Client: The target is ribosome-binding factor A from Candidatus Izimaplasma. Which part of it does my minibinder face?

Target sequence: MSRIDHLQTSILRALTNIYRRDVKDDAIGFMTITEVRLTNDYSYLTIYYTILGADNKRAAAGKALERSSRFVRSRLAQTVKMRKVPNLLFKYDESLDHGNLITEGLKKVLTEDE

Starting binder: DERERRRERLRAELEQEIRPVEAQMVMAARLKKEAVARLRRAGRDDPKLRAYLERKFRRYGRRQRNKLRQLREALRELQ

Backbone model:
Amino acid sequence: MSRIDHLQTSILRALTNIYRRDVKDDAIGFMTITEVRLTNDYSYLTIYYTILGADNKRAAAGKALERSSRFVRSRLAQTVKMRKVPNLLFKYDESLDHGNLITEGLKKVLTEDE
Amino acid sequence: DERERRRERLRAELEQEIRPVEAQMVMAARLKKEAVARLRRAGRDDPKLRAYLERKFRRYGRRQRNKLRQLREALRELQ
């Protein structure tokens, strides 16, 4: 397991705790962090997430994540030792409800070649 | 009393979210096996296509496990 992989695991756990315990913005609601990706130069951290409940809460949650970003970034820097504190990027994780798309995409490729 | 109703609603919502995640994780293993079998039947089981497929399922599985762990932790905190 690489140094970046270990760090990403630590970051994911730290962010989970920060959002659950320290962030007081009801528009986020209950959020799960499914993956984090840190660039090799530590400049950017992409946070993939989902929101518990209906899809109509996504826009409000996205705005709330942006407005709390500086606080979360500061708390992350206090919690996880990093060479450089990254800028945070948020992306809603569309992939979890579409596991069949991996298989369907493959099926299409194989049949189109036939 | 009102707090207890809110806790019960959140507990139920977490349990409802956990069930499909658990089912998707079981299904993911079957989908991977089927995808590999399709590659083999088509004569297309080459290293690049296999590695791509395995990366996609590994990433999907990791995301599901991370979500499931967080949902279960939240449920335990309500109990």

Consultant: The binder's two helices lie against a site made of strands, neighbouring loops and helices, including the one near the target's C-terminus. Every structure here, and every gain, loss or lack of change, is computed rather than measured.

Client: The starting binder is our working design. Which way does binding move with L10M+Y60F+Q70M?

Consultant: Sharply downward, in the prediction. Originally, binder Tyr60 and Gln70 hydrogen-bond to the backbone of target Leu96 and Ile33, respectively, while binder Leu10 grazes target Leu52. Phenylalanine and methionine lack the polar groups for those bonds, which may matter, but the variant has no reliable placement to inspect.

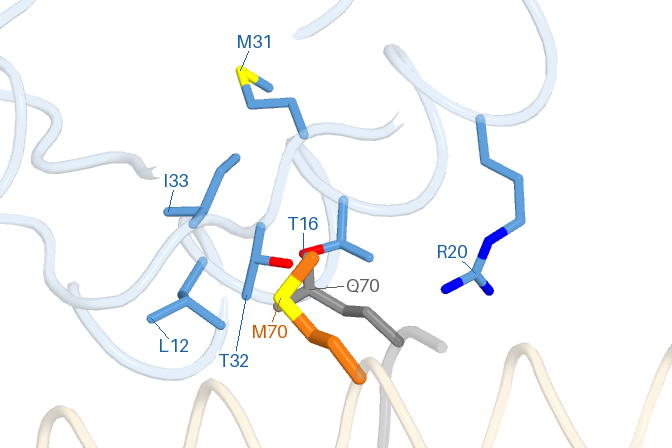
Q70M near target Thr16, Thr32 and Ile33, with the old side chain gray, the new one orange and target residues blue. Dashes in these pictures mark polar contacts in a single prediction; the discussion ignores those that don't recur across predictions.

Client: Is binding preserved, improved or reduced following F57I+R59Q+K67Y?

Consultant: Predicted binding is greatly reduced. Binder Phe57 normally rests on target Ile102, and binder Lys67 on target Thr32 and Leu96. Binder Arg59 forms a salt bridge with target Glu35, which neutral glutamine cannot reproduce. No dependable complex emerges, so the cause stays open.

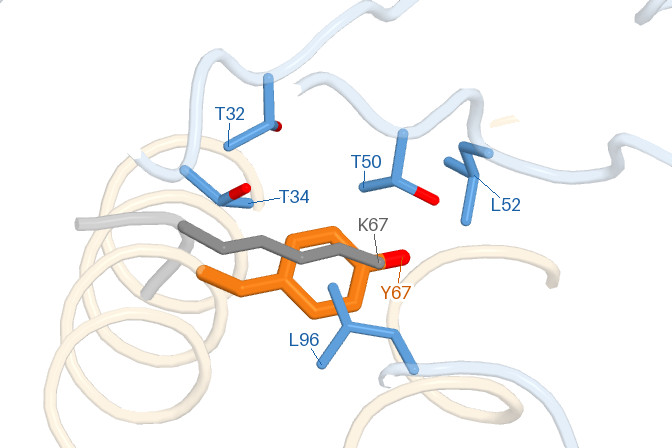
K67Y beside target Thr32, Thr50 and Leu96.

Client: Would E13R+R44N+K67Y hurt the binder's grip?

Consultant: Yes, it is expected to weaken binding. Binder Tyr67 keeps the lysine's partners and adds target Thr50, so a ring can fit there. However, binder Arg13 only brushes target Leu52, and binder Asn44 gives up packing with target Leu110 and a salt bridge to Asp113. Those losses may outweigh the gain.

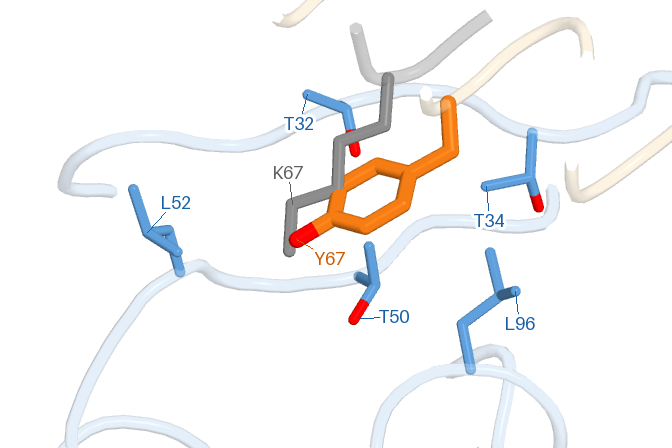
K67Y among target Thr32, Thr34, Thr50 and Leu96.

Client: In which direction does L10M+E17F+Q70A take binding?

Consultant: Steeply downward, as modelled, with no trustworthy arrangement of the chains. Binder Glu17, which lies against target Leu52, becomes a bulky ring, and alanine cannot make binder Gln70's bond to the target backbone. Positions 10 and 70 again change together, so their effects remain entangled.

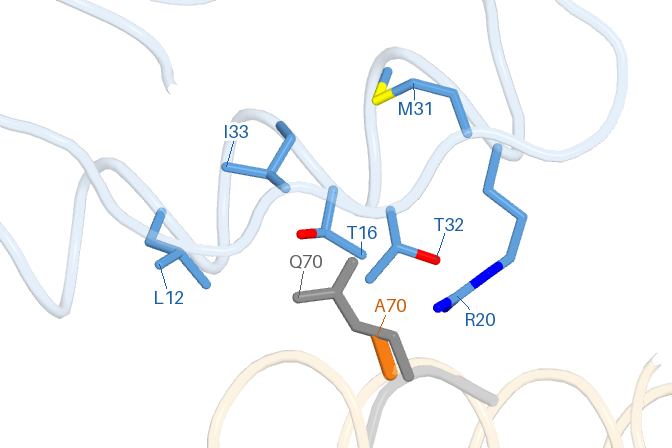
Q70A near target Thr16, Thr32 and Ile33.

Client: Does R38F+L39V+L71A preserve, improve or reduce binding?

Consultant: It greatly reduces predicted binding and leaves the placement uncertain. In the working design, binder Leu71 covers target Phe30 and Thr32, which alanine would struggle to reach. Binder Leu39 skims target Leu106 and Leu110. Any benefit of removing binder Arg38's positive charge beside target Lys107 fails to rescue the combination.

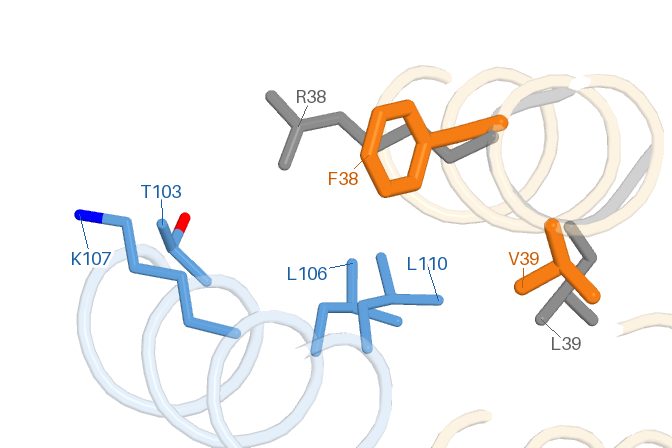
R38F+L39V beside target Leu106, Lys107 and Leu110.

Client: Would F57I+A74L+E77I loosen the binder's hold?

Consultant: Yes, modelled binding weakens. Binder Ile57 loses the phenylalanine's contact with target Ile102, perhaps because it reaches less far. Little compensates: binder Leu74 meets target Phe30 as alanine already does, and binder position 77 stays at the fringe of target Arg20.

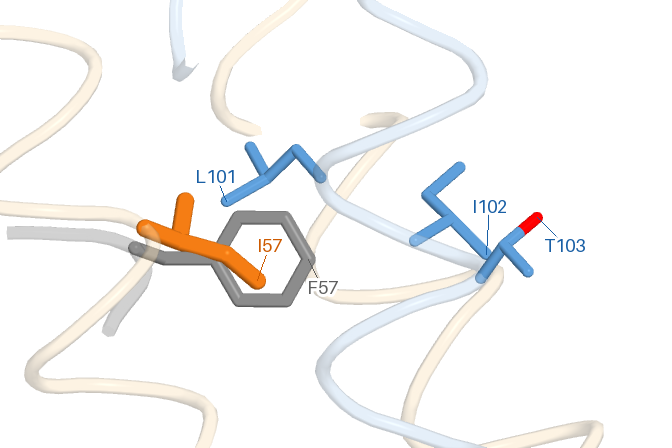
F57I near target Leu101, Ile102 and Thr103.

Client: For E17A+Y52K+K67H, what is the direction of any change?

Consultant: Upward: predicted binding improves, and this becomes the working design. Binder His67 retains packing against target Thr32 and Leu96 and adds a hydrogen bond to Thr32. A compact polar ring plausibly suits this mixture of hydroxyl and hydrocarbon. Binder Ala17 eases away from target Leu52, and binder position 52 has no stable partner before or after. Histidine is an appealing explanation, but it is not tested alone.

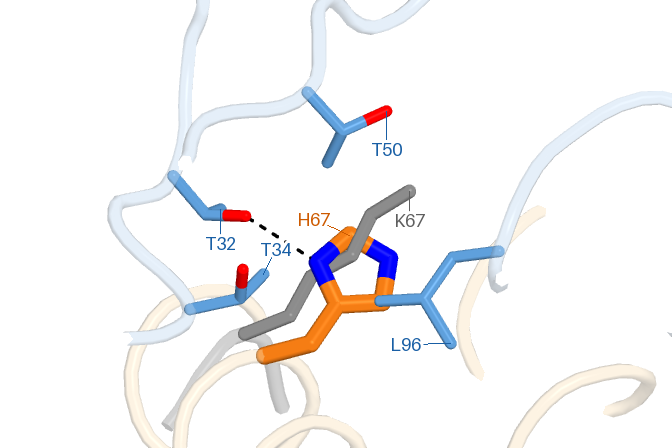
K67H beside target Thr32, Thr34, Thr50 and Leu96.

Client: Is binding preserved, improved or reduced with L10F+R38W+Y60F?

Consultant: Reduced, by the prediction. Binder Phe10 keeps target Phe30 and adds Leu52, while binder Trp38 meets target Leu110 as the arginine now does. Binder Phe60 retains target Ser95 and Ile102 but loses Leu96. Either that loss or the added bulk could be responsible.

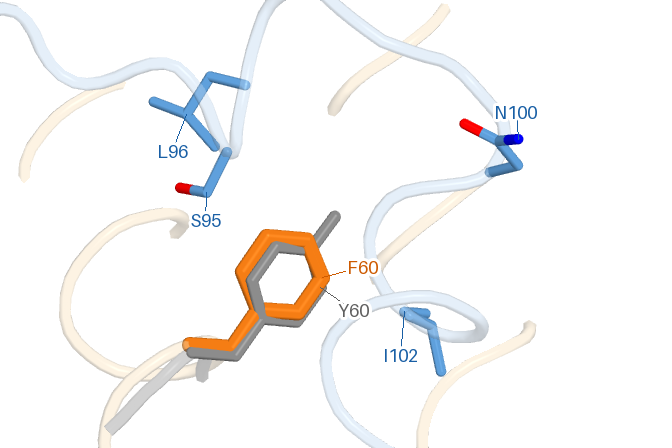
Y60F near target Ser95, Leu96 and Ile102.

Client: Would L14H+L49F+Y60P hurt the grip?

Consultant: Yes, the expected weakening is large. Binder Pro60 loses target Ser95 and Leu96, and proline tends to disrupt helices. Binder Phe49 has less contact with target Val109 than leucine does. Binder His14 still meets target Phe30 and Leu52, but brings polarity to a greasy patch. All three could contribute.

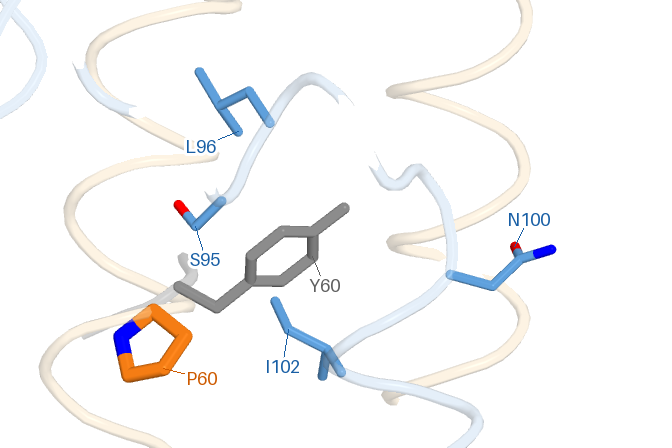
Y60P near target Ser95, Leu96 and Ile102.

Client: Which way does binding go with L10I+L49I+R69E?

Consultant: Neither way appreciably, as computed, so the working design stays. Binder Ile49 maintains the hydrophobic contact with target Val109. Binder position 10 lets go of target Phe30, and position 69 loses its faint touch on target Leu12, suggesting neither contact is essential.

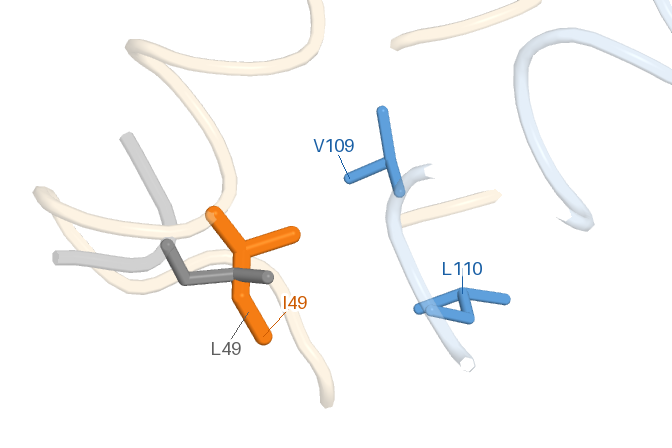
L49I beside target Val109 and Leu110.

Client: Does L49I+Y60F+A74I leave binding preserved, improved or reduced?

Consultant: Preserved in the prediction, and the mutations are not kept. Binder Phe60 holds target Ser95 and Leu96, though not Ile102, so the tyrosine hydroxyl looks dispensable here. Binder Ile74 takes over alanine's contact with target Phe30, while binder Ile49 only skims target Val109 this time.

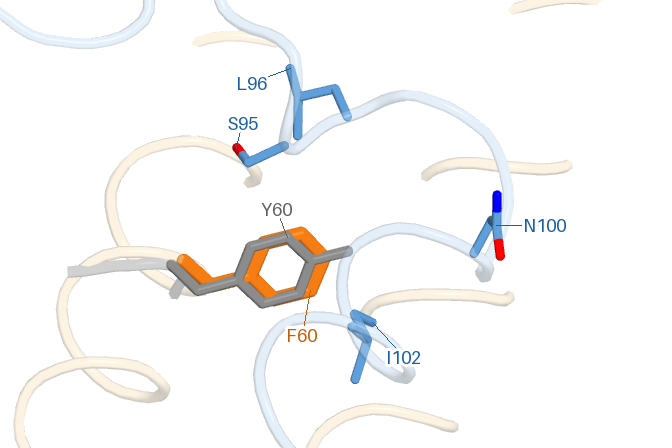
Y60F alongside target Ser95, Leu96, Asn100 and Ile102.

Client: Would R44H+R59F+R63S weaken the binder's hold?

Consultant: Yes, computed binding falls. Binder Arg63 forms salt bridges with target Glu35 and Asp93 while lying against Thr34 and Tyr48; serine manages only a hydrogen bond to Asp93. Binder Phe59 still touches target Glu35 but cannot pair with its charge, and binder position 44 is unengaged either way. This acidic patch probably needs a positive partner.

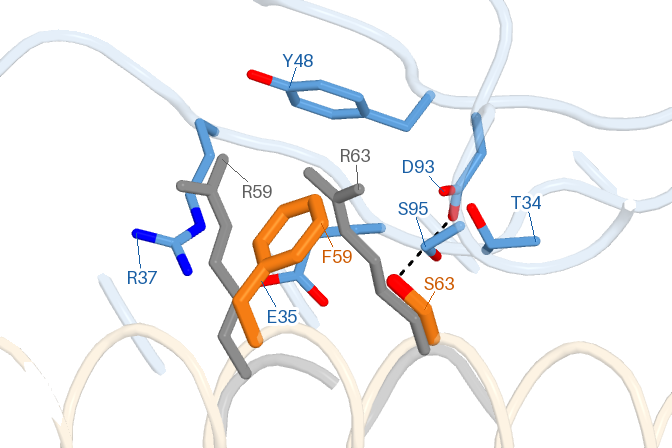
R59F+R63S near target Glu35, Tyr48 and Asp93.

Client: In what direction does P20F+V21A+A74G shift binding?

Consultant: Upward, as predicted, and all three mutations enter the working design. The local contacts explain little: binder Phe20 just reaches target Leu96, binder position 21 stays off the interface, and binder Gly74 has less contact with target Phe30. Removing proline may let the first helix settle. Elsewhere, binder Lys52 gains a salt bridge to target Glu112, and binder Glu13 and Gln64 pick up target Leu52 and Leu96, respectively.

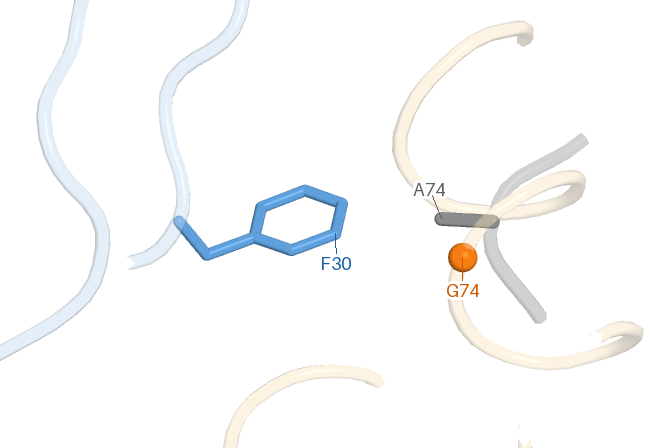
A74G beside target Phe30.

Client: Is binding preserved, improved or reduced after Q24I+R38Y+R59K?

Consultant: Reduced, in the model. Binder Lys59 loses arginine's packing with target Glu35 yet remains near positive target Arg37, possibly keeping the repulsion without the benefit. Binder Lys52's salt bridge also disappears. Binder Tyr38 gains target Leu110, while binder position 24 stays marginal.

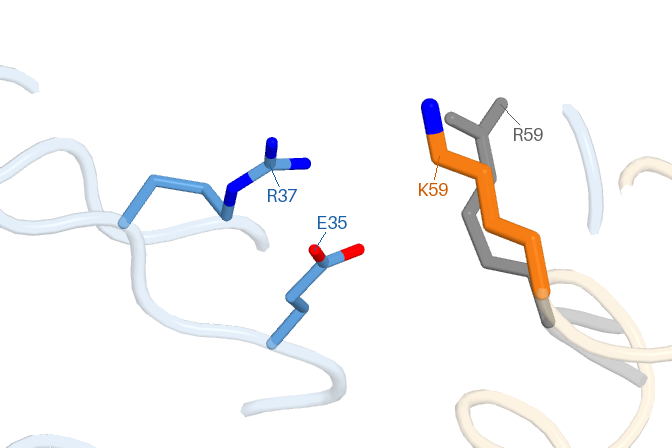
R59K near target Glu35 and Arg37.

Client: Would L39F+R44G+L71D hurt the grip?

Consultant: Yes, predicted binding weakens severely, with no credible docking. Aspartate puts a charge where binder Leu71 covers target Phe30 and Thr32, which is probably costly. Glycine cannot supply binder Arg44's hydrogen bond to the target's Leu110 backbone or its salt bridge to Glu114. Binder Leu39, also against target Leu110, grows bulkier too.

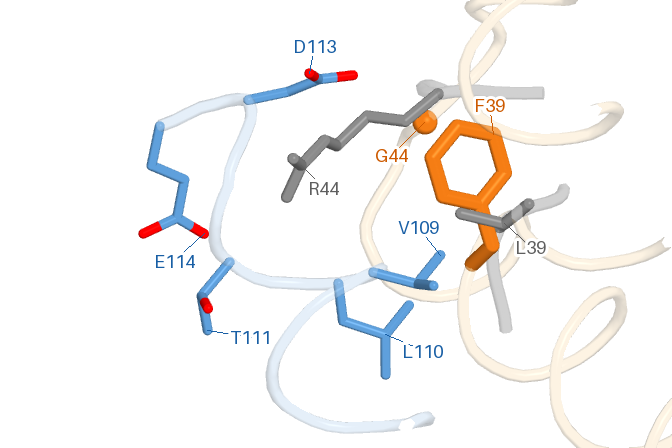
L39F+R44G laid onto the earlier design's pose, near target Leu110, Asp113 and Glu114.

Client: What direction does binding take with R44Q+Y60Q+E77D?

Consultant: No real change is predicted, so the working design stands. Binder Gln44 loses the arginine's contacts, and the shorter binder Asp77 loses a salt bridge to target Arg20. Binder Gln60 trades packing against target Ser95 and Leu96 for a hydrogen bond to Ser95 and contact with Leu101. Either the lost bridges matter little or the new contacts compensate.

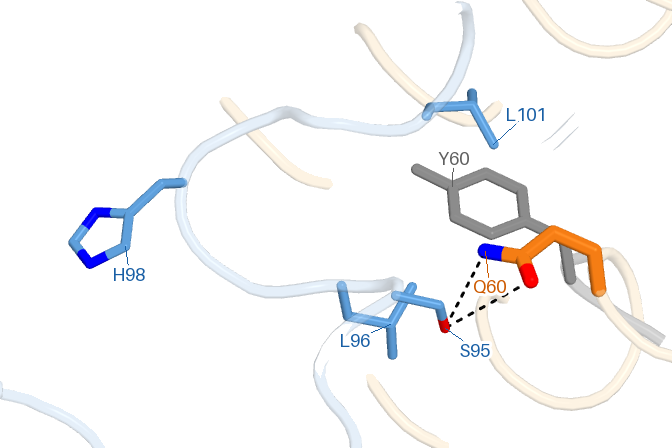
Y60Q near target Ser95, Leu96 and Leu101.

Client: Does A17T+L39F+L71A preserve, improve or reduce binding?

Consultant: It reduces modelled binding. Binder Ala71 loses target Thr32 and scarcely reaches Phe30. Binder Phe39 adds target Val109 to Leu110, but binder Leu49 loses Val109, and binder position 17 still only grazes target Leu52. Poorer coverage of Phe30 is a reasonable suspect, consistent with the other designs that replace Leu71.

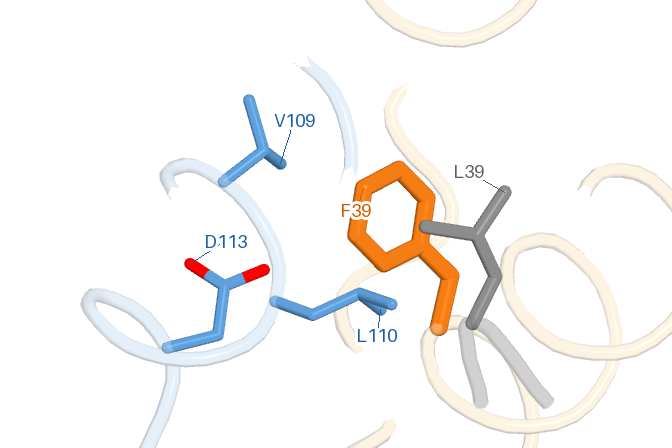
L39F beside target Val109, Leu110 and Asp113.

Client: Would E13Q+D46N+R59I loosen the grip?

Consultant: No, binding is expected to hold steady, and the working design is unchanged. Binder Gln13 keeps target Leu52, and binder position 46 remains unengaged. Binder Ile59 largely relinquishes target Glu35 but also removes the like charge beside target Arg37, so the effects may cancel.

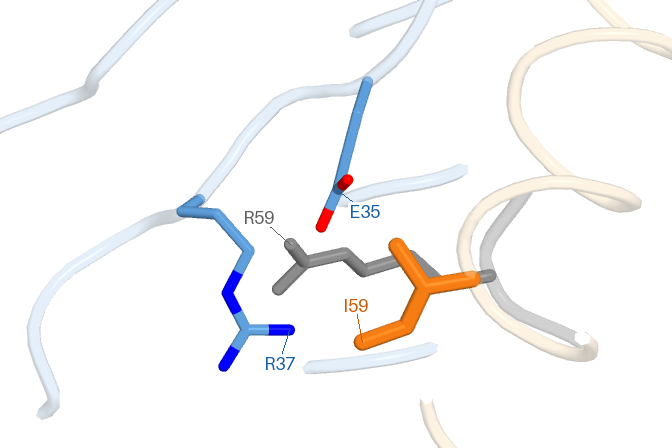
R59I near target Glu35 and Arg37.

Client: Which way does A17D+Q64F+Q70V move binding?

Consultant: Far downward, by the prediction, without a reliable complex. Valine cannot reproduce binder Gln70's hydrogen bond to the target's Ile33 backbone. Binder Asp17 also introduces charge near hydrophobic target Leu52, and a ring replaces binder Gln64 against target Leu96, so the cause may be shared.

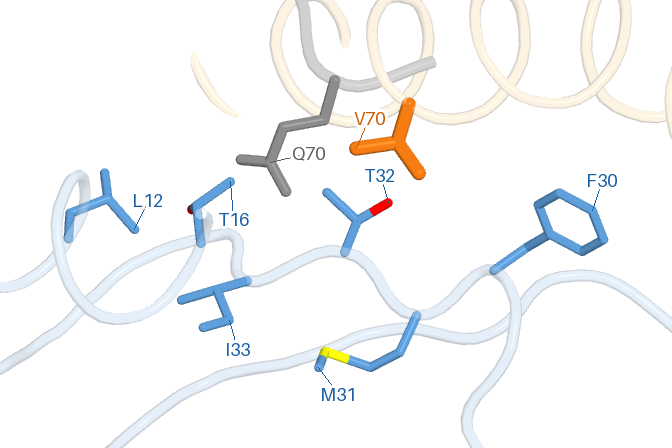
Q70V near target Thr16, Thr32 and Ile33.

Client: Which design comes out best overall?

Consultant: The predictions favor the one carrying E17A+Y52K+K67H and P20F+V21A+A74G, and its interface is modelled with confidence.

Final binder: DERERRRERLRAELEQAIRFAEAQMVMAARLKKEAVARLRRAGRDDPKLRAKLERKFRRYGRRQRNHLRQLREGLRELQ

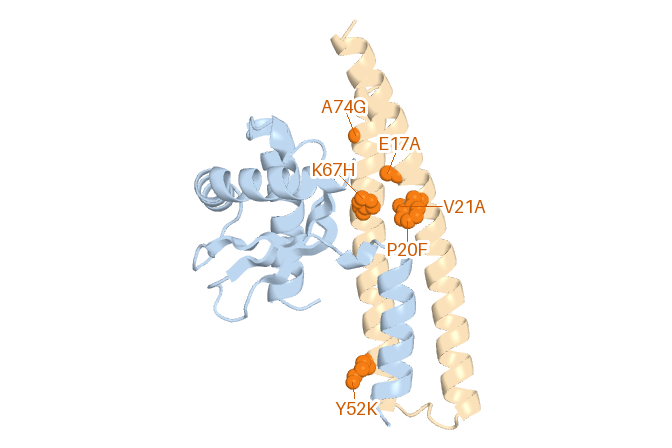
The whole final complex, with the target pale blue, the binder pale orange and side chains that differ from the start as orange spheres.

Client: What does this target want from a binder?

Consultant: Mutations always come in groups here, so individual roles are inferences. The predictions favor a second helix that matches the target's strands and adjoining loops. That means a long positive side chain, binder Arg63, for target Glu35 and Asp93; hydrogen bonders, binder Asn66, His67 and Gln70, for target Thr34, Thr32 and Ile33; and a substantial hydrophobic residue, binder Leu71, over target Phe30.

Around that core, binder Leu14 covers target Phe30 and Leu52. Binder Leu31, Leu39, Leu49 and Leu53 line the hydrophobic face of the target's C-terminal helix, with binder Lys52 pairing with target Glu112. There appears to be room in the binder for isoleucine at 59 and phenylalanine or glutamine at 60.

The predictions argue against replacing Gln70, shrinking or charging Leu71, stripping the positive charge from both 59 and 63, or placing proline within the helices. Designs with aromatic residues at 38 or 39 also fare worse, even when they add contacts.